The starting design is a 64-residue minibinder whose three helices rest against a bacterial protein, described as a putative restriction endonuclease domain-containing protein.

Target: MSEIEGTSALKQGERFTIAQRNAWPGDERWELIGGVAYNMSPALRVPHQRLTLQFAASLFNFLEGKPCQPFISPVDVYLPDASAENEETVVQPDVFVVCDSEKIKDDGIHGAPDFIVEVLSDSTAYKDLTIKKQAYERSGVREYWIINPDTGSIFISLLDQGHYLPMTEILRGNRATSTVLNGFTFTLR

Starting design: EDFYSEFLRVEALLNASPEGRAEYDRIIAGFIAKVGNRGYGPEEFFEAFAETLEALKEALRRLQ

In silico complex, binder last:
């Protein structure tokens, strides 16, 4: 409650449309997941920011000259998971890859990315582990990585027939390998 | 062991079998229904999340 006070308090307990969210004050960032609004932190802690940058740089170098395109937050990603306007989902993943250029528009990504990475922080972890994971699964995000910057563990979910397989855990110092981005590896030291 | 890593490990263990996946899906659906359309702040979300982890751990114990 107290961490979402101020102008943000008016958004709790309701379902909203993307049009409503887009009309909110521009100095606040909000995700909608199934129409429920979640406030984004205005600034991330240094270890989170550094890890995100390290990952994005590795990914960008790997994808140079290839058809898939990498992105970092903030970019709106409109997931195809709603049957009603007040159940829509728009998220801003930390790092992601889109291989279908038809999804890439000036105002954001319209469709499920092929690959998403979320770097955990205390303020966002409950979403990454539950609500966002469910949204990514039902929207068809093919591979989902959750990185814990405190322990260095990388948890990898791979989509199979509409459901994520049991996660694999890659411990700090070991090479994590993407299935969807064939040949991409990352080691968190 | 870190709280978030514990959540992910319990989830992975549950999802290793059809019975565990069914329990996981039921418990997570309950969490989403509980926090959806409610005026939850960070404290309420964290409390609901912590309760969810305990339910997942209990489900894992029953299936072992």
């Amino acid at each position: 409650m107290s961490e979402i006070e101020g102008t943000s308090a008016l958004k709790q307990g309701e379902r909203f449309t993307i049009a409503q969210r887009n009309a909110w004050p521009g100095d606040e960032r909000w995700e909608l997941i199934g129409g429920v609004a979640y406030n984004m932190s205005p600034a991330l802690r240094v270890p989170h920011q550094r890890l995100t940058l390290q990952f994005a740089a590795s990914l960008f170098n790997f994808l140079e000259g290839k058809p898939c395109q990498p992105f970092i937050s903030p970019v709106d990603v409109y997931l195809p998971d709603a049957s009603a306007e007040n159940e829509e989902t728009v998220v801003q993943p930390d790092v992601f890859v889109v291989c279908d250029s038809e999804k890439i528009k000036d105002d954001g990504i319209h469709g499920a990315p092929d690959f998403i990475v979320e770097v955990l922080s205390d303020s966002t972890a409950y979403k990454d582990l539950t609500i966002k994971k469910q949204a990514y699964e039902r929207s068809g995000v093919r591979e989902y990585w959750i990185i814990n910057p405190d322990t260095g563990s990388i948890f990898i979910s791979l989509l199979d027939q509409g459901h994520y397989l049991p996660m694999t855990e890659i411990l700090r110092g070991n090479r994590a390998t993407s299935t969807v981005l064939n040949g991409f590896t990352f080691t968190l030291r | 062991e870190d709280f978030y890593s514990e959540f992910l490990r319990v989830e992975a263990l549950l999802n290793a079998s059809p019975e565990g996946r069914a329990e996981y899906d039921r418990i997570i659906a309950g969490f989403i229904a509980k926090v959806g359309n409610r005026g939850y702040g960070p404290e309420e979300f964290f409390e609901a999340f912590a309760e969810t982890l305990e339910a997942l751990k209990e489900a894992l114990r029953r299936l072992q």

On the binder's first helix, Tyr4, Phe7 and Leu8 gather around the target's Leu129, while Arg9 and Glu11 form salt bridges with the target's Glu169 and Lys133. The second helix lies along the target's Thr130, Ile131 and Gln134, and the third covers its Tyr126. All structures and binding outcomes here are computed by a model, and none is measured experimentally. Each variant is made from, and compared with, the best design so far, called the reference.

The D2N mutation leaves predicted binding about the same. Asp2, in the binder's opening loop, hydrogen-bonds to the target's Asn148 and rests on Thr151, but sits near the negative Asp150. Asn2 only grazes Thr151, so relief from repulsion may offset the lost bond. The starting design remains the reference.

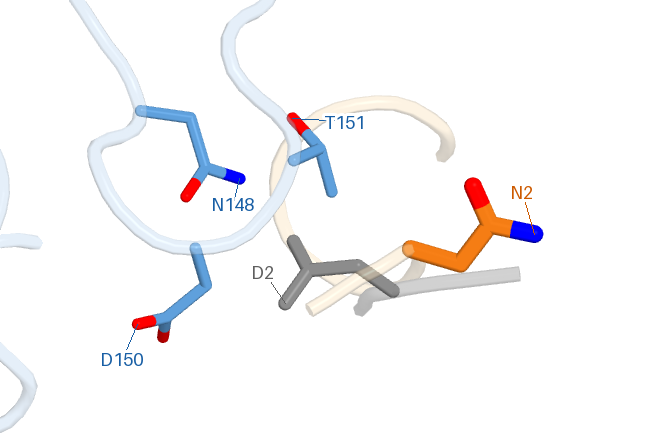
D2N, with the old side chain in gray, the new one in orange and the target's Asn148, Asp150 and Thr151 in blue. The close-ups each come from a single predicted structure, whose polar contacts are dashed; the discussion ignores those that don't recur across predictions.

For R9H, the predicted effect is neutral. Arg9 leans on the target's Phe155 and pairs with Glu169, whereas histidine makes a hydrogen bond to Glu169. That bond, and a new one from the binder's Ala33 backbone to the target's Gln12, may compensate. Arg9 stays.

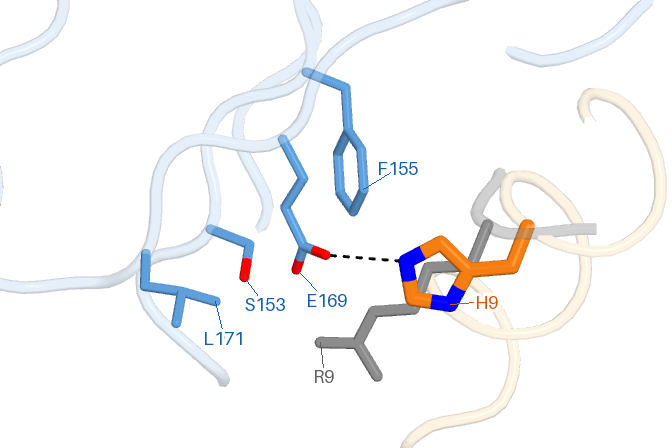
R9H beside the target's Phe155 and Glu169.

The F45I variant is predicted to bind far better. Both side chains reach from the third helix to the target's Tyr126, so the contacts alone do not explain the gain. A compact, branched side chain may fit against that ring more comfortably. This variant becomes the reference.

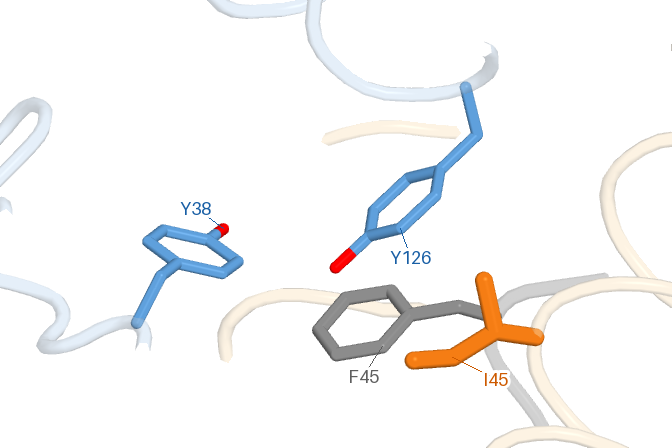
F45I with the target's Tyr38 and Tyr126.

Together, Y4V and L8H are predicted to diminish binding greatly. In the reference, Tyr4 touches the target's Leu120, Ala125 and Leu129 and hydrogen-bonds to Asp122, while Leu8 nestles among the target's Leu129, Ile146, Phe155 and Met167. The variant cannot be placed reliably and is dropped. Valine's short reach or histidine's polarity could spoil this hydrophobic patch, but their effects are not separated.

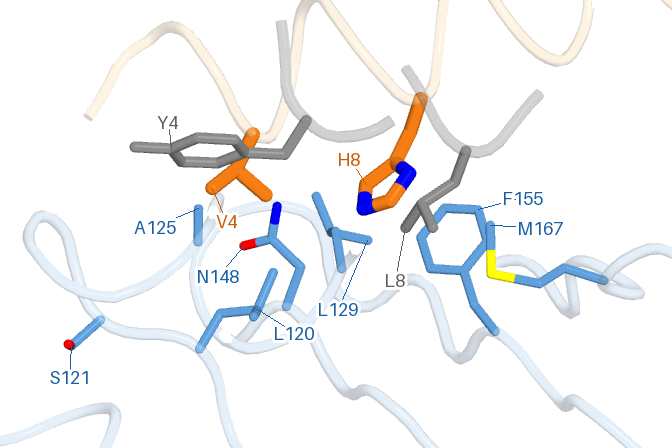
Y4V and L8H amid target residues including Leu120, Leu129, Phe155 and Met167.

Combining I28V with F31Y gives a poorer predicted binder. Both second-helix positions still meet the target's Thr130, but residue 31 loses the target's Tyr126, and the binder's Glu11 no longer presses against Lys133. Either the shorter valine or the added hydroxyl could be responsible, and neither is kept.

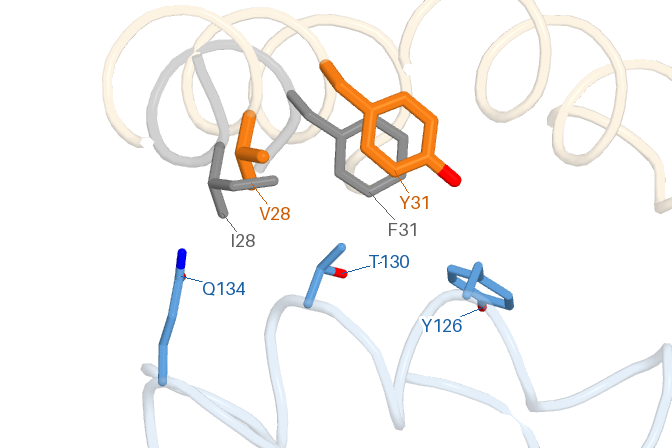
I28V and F31Y near the target's Tyr126, Thr130 and Gln134.

E1I makes little difference to predicted binding. Neither glutamate nor isoleucine holds a lasting contact from this end of the binder. Although its Arg9 gains contact with the target's Phe155, the reference stands.

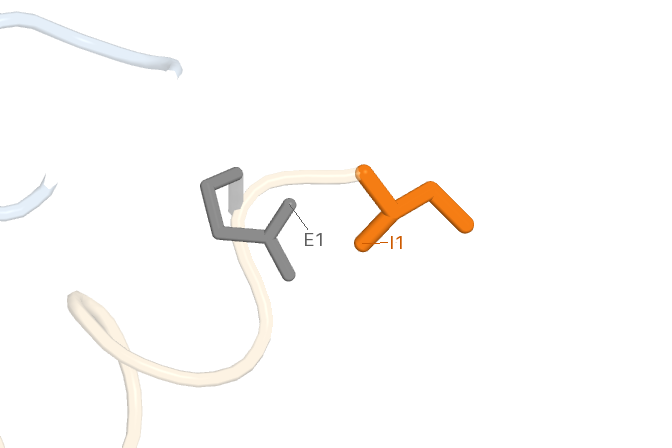
E1I, with the old binder laid onto the new pose and no target residue near enough to draw.

With R9N and F31Y, the design is predicted to bind far worse. Its placement is too uncertain to read new contacts. Asparagine cannot reproduce Arg9's salt bridge to the target's Glu169, and tyrosine adds a polar group where Phe31 meets the target's Tyr126 and Thr130. Both may contribute, and the pair is set aside.

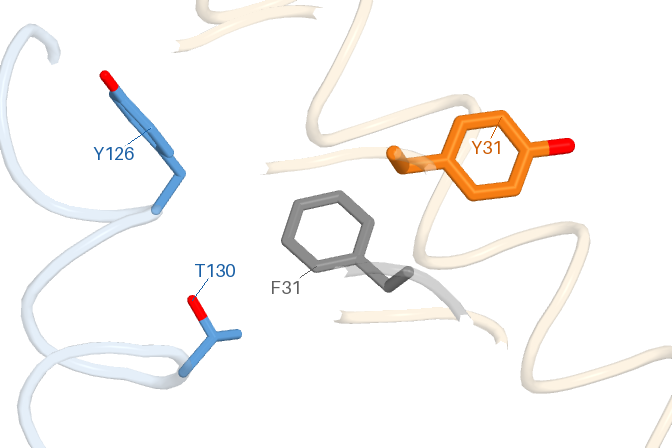
The F31Y mutation of this pair, with the target's Tyr126 and Thr130.

I32F is predicted to bind about as well as the reference. On the second helix, Ile32 touches the target's Ile131, and the larger ring also reaches Thr130 and Gln134. The binder shifts, gaining contacts with the target's Arg15 and Val36, while its Phe7 and Ile28 leave Thr130. These gains and losses appear to cancel, and Ile32 is retained.

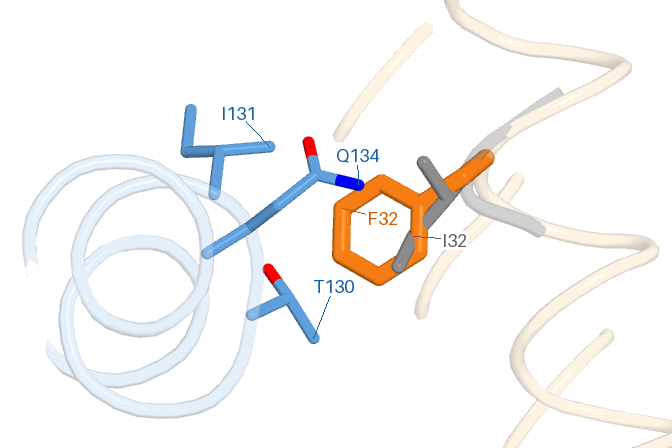
I32F by the target's Thr130, Ile131 and Gln134, with the old binder laid onto the new pose.

The predicted effect of E11K is strongly negative. Glu11 lies against the target's Met167 and forms a salt bridge with Lys133. Reversing its charge would bring two lysines together, and their repulsion is a plausible cause, although the variant yields no dependable pose to confirm it. The reference is unchanged.

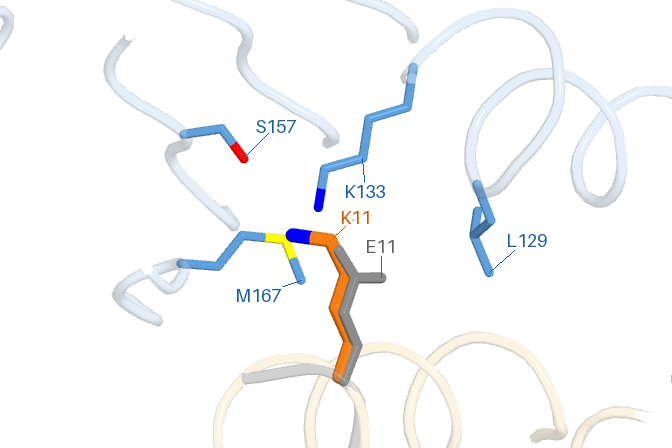
E11K laid onto the earlier design's pose, near the target's Lys133 and Met167.

S5D is predicted to boost binding greatly. Ser5, on the first helix, hydrogen-bonds to the target's Asn148 and touches Phe155. Aspartate keeps both and adds a hydrogen bond and close contact with Thr151, while the binder's Arg9 settles against Phe155. The fuller polar network seems to outweigh the nearby negative charge of the target's Glu169. Asp5 joins Ile45 in the new reference.

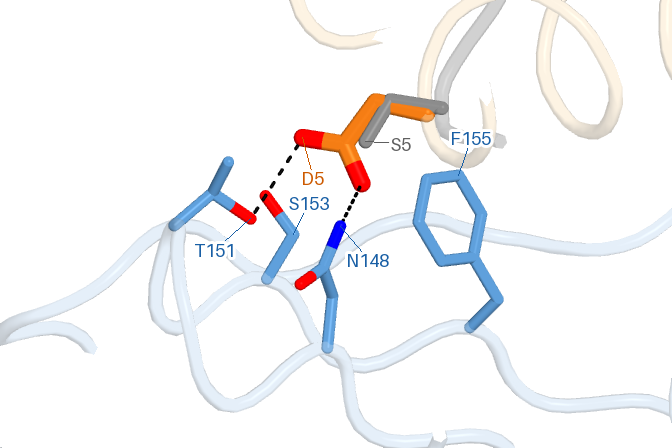
S5D among the target's Asn148, Thr151, Ser153 and Phe155.

After I32L, predicted binding is essentially unchanged. Leucine meets the target's Ile131 just as isoleucine does, though the binder's Phe7 loses touch with Thr130. The position seems to accept several hydrophobic shapes, and the mutation is not carried forward.

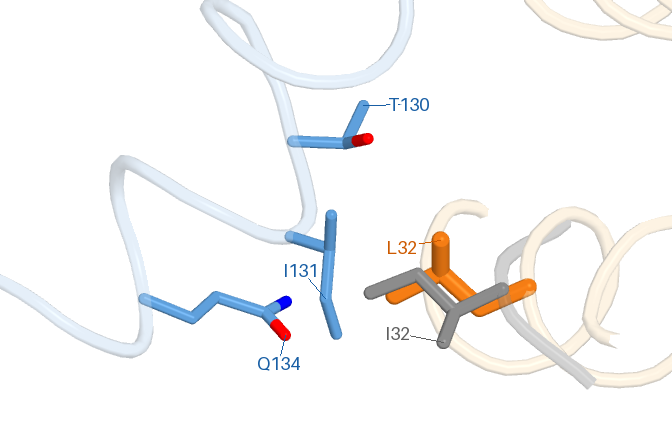
I32L next to the target's Thr130, Ile131 and Gln134.

F31I produces a poorer predicted binder. Phe31 spans the target's Tyr126 and Thr130, whereas isoleucine makes no persistent contact. Hydrophobic character alone seems insufficient here, probably because the gap calls for the reach of a ring. Phe31 stays.

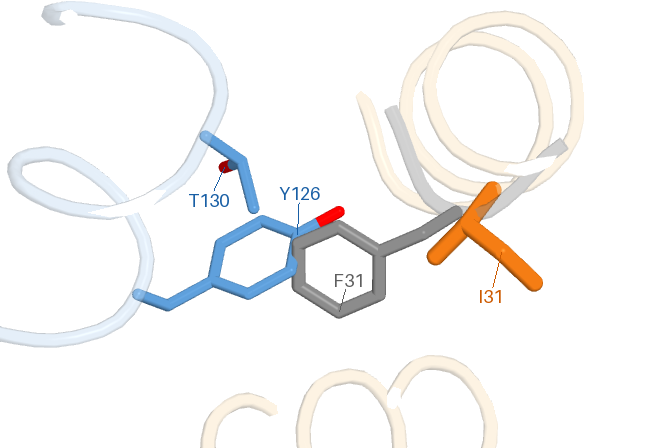
F31I with the target's Tyr126 and Thr130.

Pairing R9P with Y24A is predicted to diminish binding sharply, and no trustworthy pose emerges. Proline removes the arginine that engages the target's Phe155 and Glu169, and it may distort the first helix because it lacks a backbone hydrogen-bond donor. The binder's Tyr24, on the second helix, only skims the target's Leu129, but its bulk might support the fold. The loss cannot be assigned to either mutation, and both are discarded.

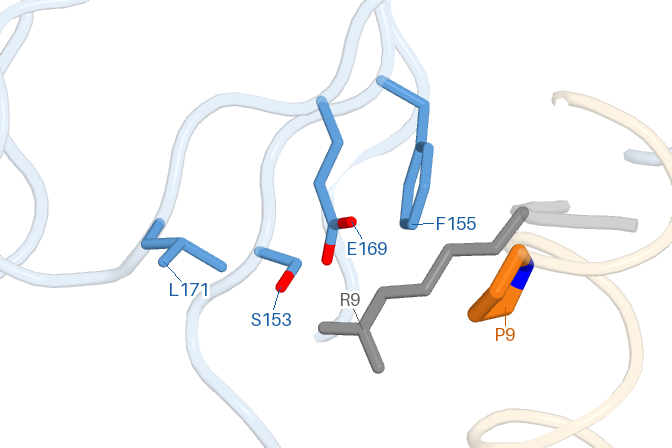
The R9P mutation of this pair, near the target's Phe155 and Glu169.

The variant carrying R9T and I45W is predicted to bind worse. Threonine gives up the salt bridge and scarcely reaches the target's Phe155 and Glu169. Tryptophan keeps the target's Tyr126 and adds Asp122, and the binder's Asp5 gains a hydrogen bond to Ser153, while its Phe7 loses Thr130. The missing arginine or the extra bulk at position 45 may outweigh those additions. The reference holds.

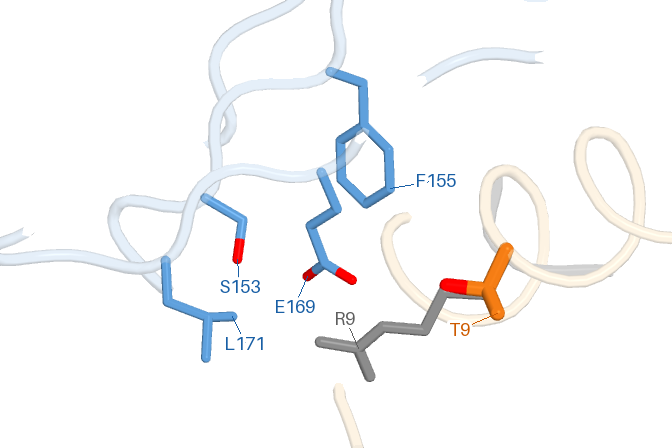
The R9T mutation of this pair, beside the target's Phe155 and Glu169.

E11S plus G36Q gives a better predicted binder. Ser11 forfeits the salt bridge to the target's Lys133 and only brushes Met167. On the second helix, where Gly36 hardly met the target, glutamine hydrogen-bonds to the target's Tyr38 and the backbone of its Ile33, and rests on its Val36. These contacts may more than repay the lost bridge, though neither mutation is tested alone. Both enter the reference.

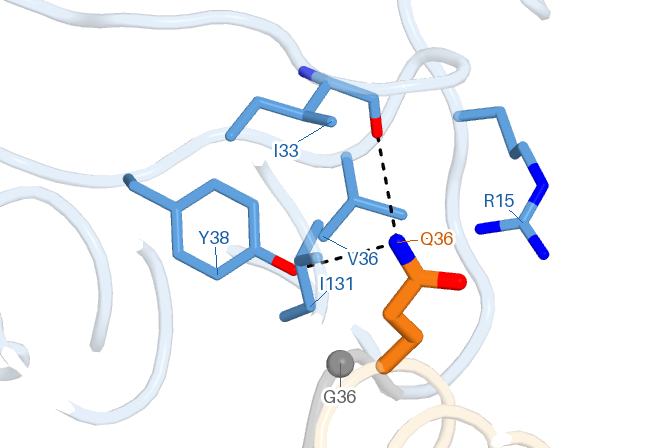
The G36Q mutation of this pair, with target residues including Ile33, Val36 and Tyr38.

For Y24F with F31Y, the predicted effect is negative. Phe24 loses tyrosine's faint contact with the target's Leu129 and Lys133, and the binder's Phe7 slips off Thr130. Tyr31 still meets the target's Tyr126 and Thr130, so the contacts leave the cause unclear. Neither mutation is adopted.

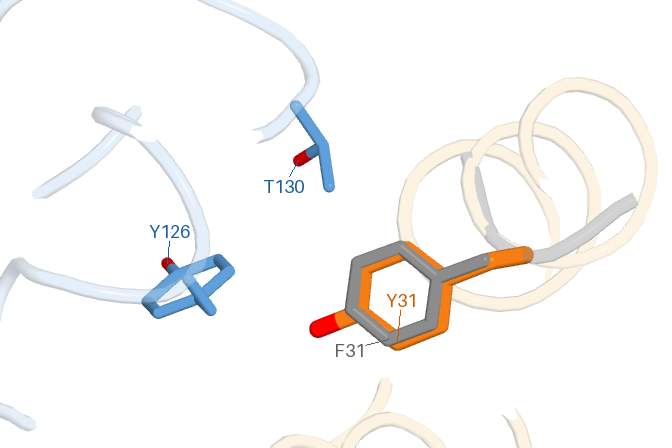
The F31Y mutation of this variant, by the target's Tyr126 and Thr130.

The best design overall carries S5D, E11S, G36Q and F45I. It is predicted to bind far better than the starting design, and its interface is modelled with confidence.

Final design: EDFYDEFLRVSALLNASPEGRAEYDRIIAGFIAKVQNRGYGPEEIFEAFAETLEALKEALRRLQ

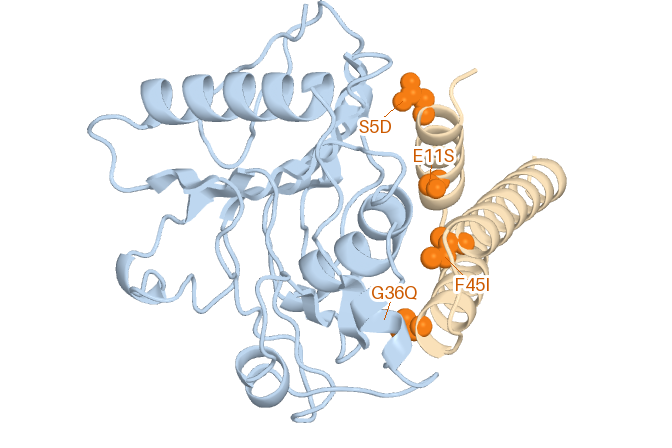
The whole final complex, with the target pale blue, the binder pale orange and the side chains that differ from the start as orange spheres.

Against this target, the predictions favor a hydrophobic core edged with polar contacts. The binder's Tyr4, Phe7 and Leu8 cover the target's patch around Leu120, Leu129 and Phe155, while binder residues Phe31, Ile45 and Phe49 gather at the target's Tyr126. Shape matters there: phenylalanine is favored over isoleucine at position 31, and the reverse holds at 45. Position 32 accepts isoleucine, leucine or phenylalanine.

At the edges, the predictions favor aspartate at binder position 5, bonding to the target's Asn148 and Thr151, and arginine or histidine at 9 to engage the target's Glu169. Glutamine at 36 and serine at 11 are favored as a pair. The predictions argue against lysine at 11 and against shrinking Tyr4 while making position 8 polar. They also suggest avoiding tyrosine at 31, tryptophan at 45, and asparagine, proline or threonine at 9, although each of these is seen only alongside another mutation.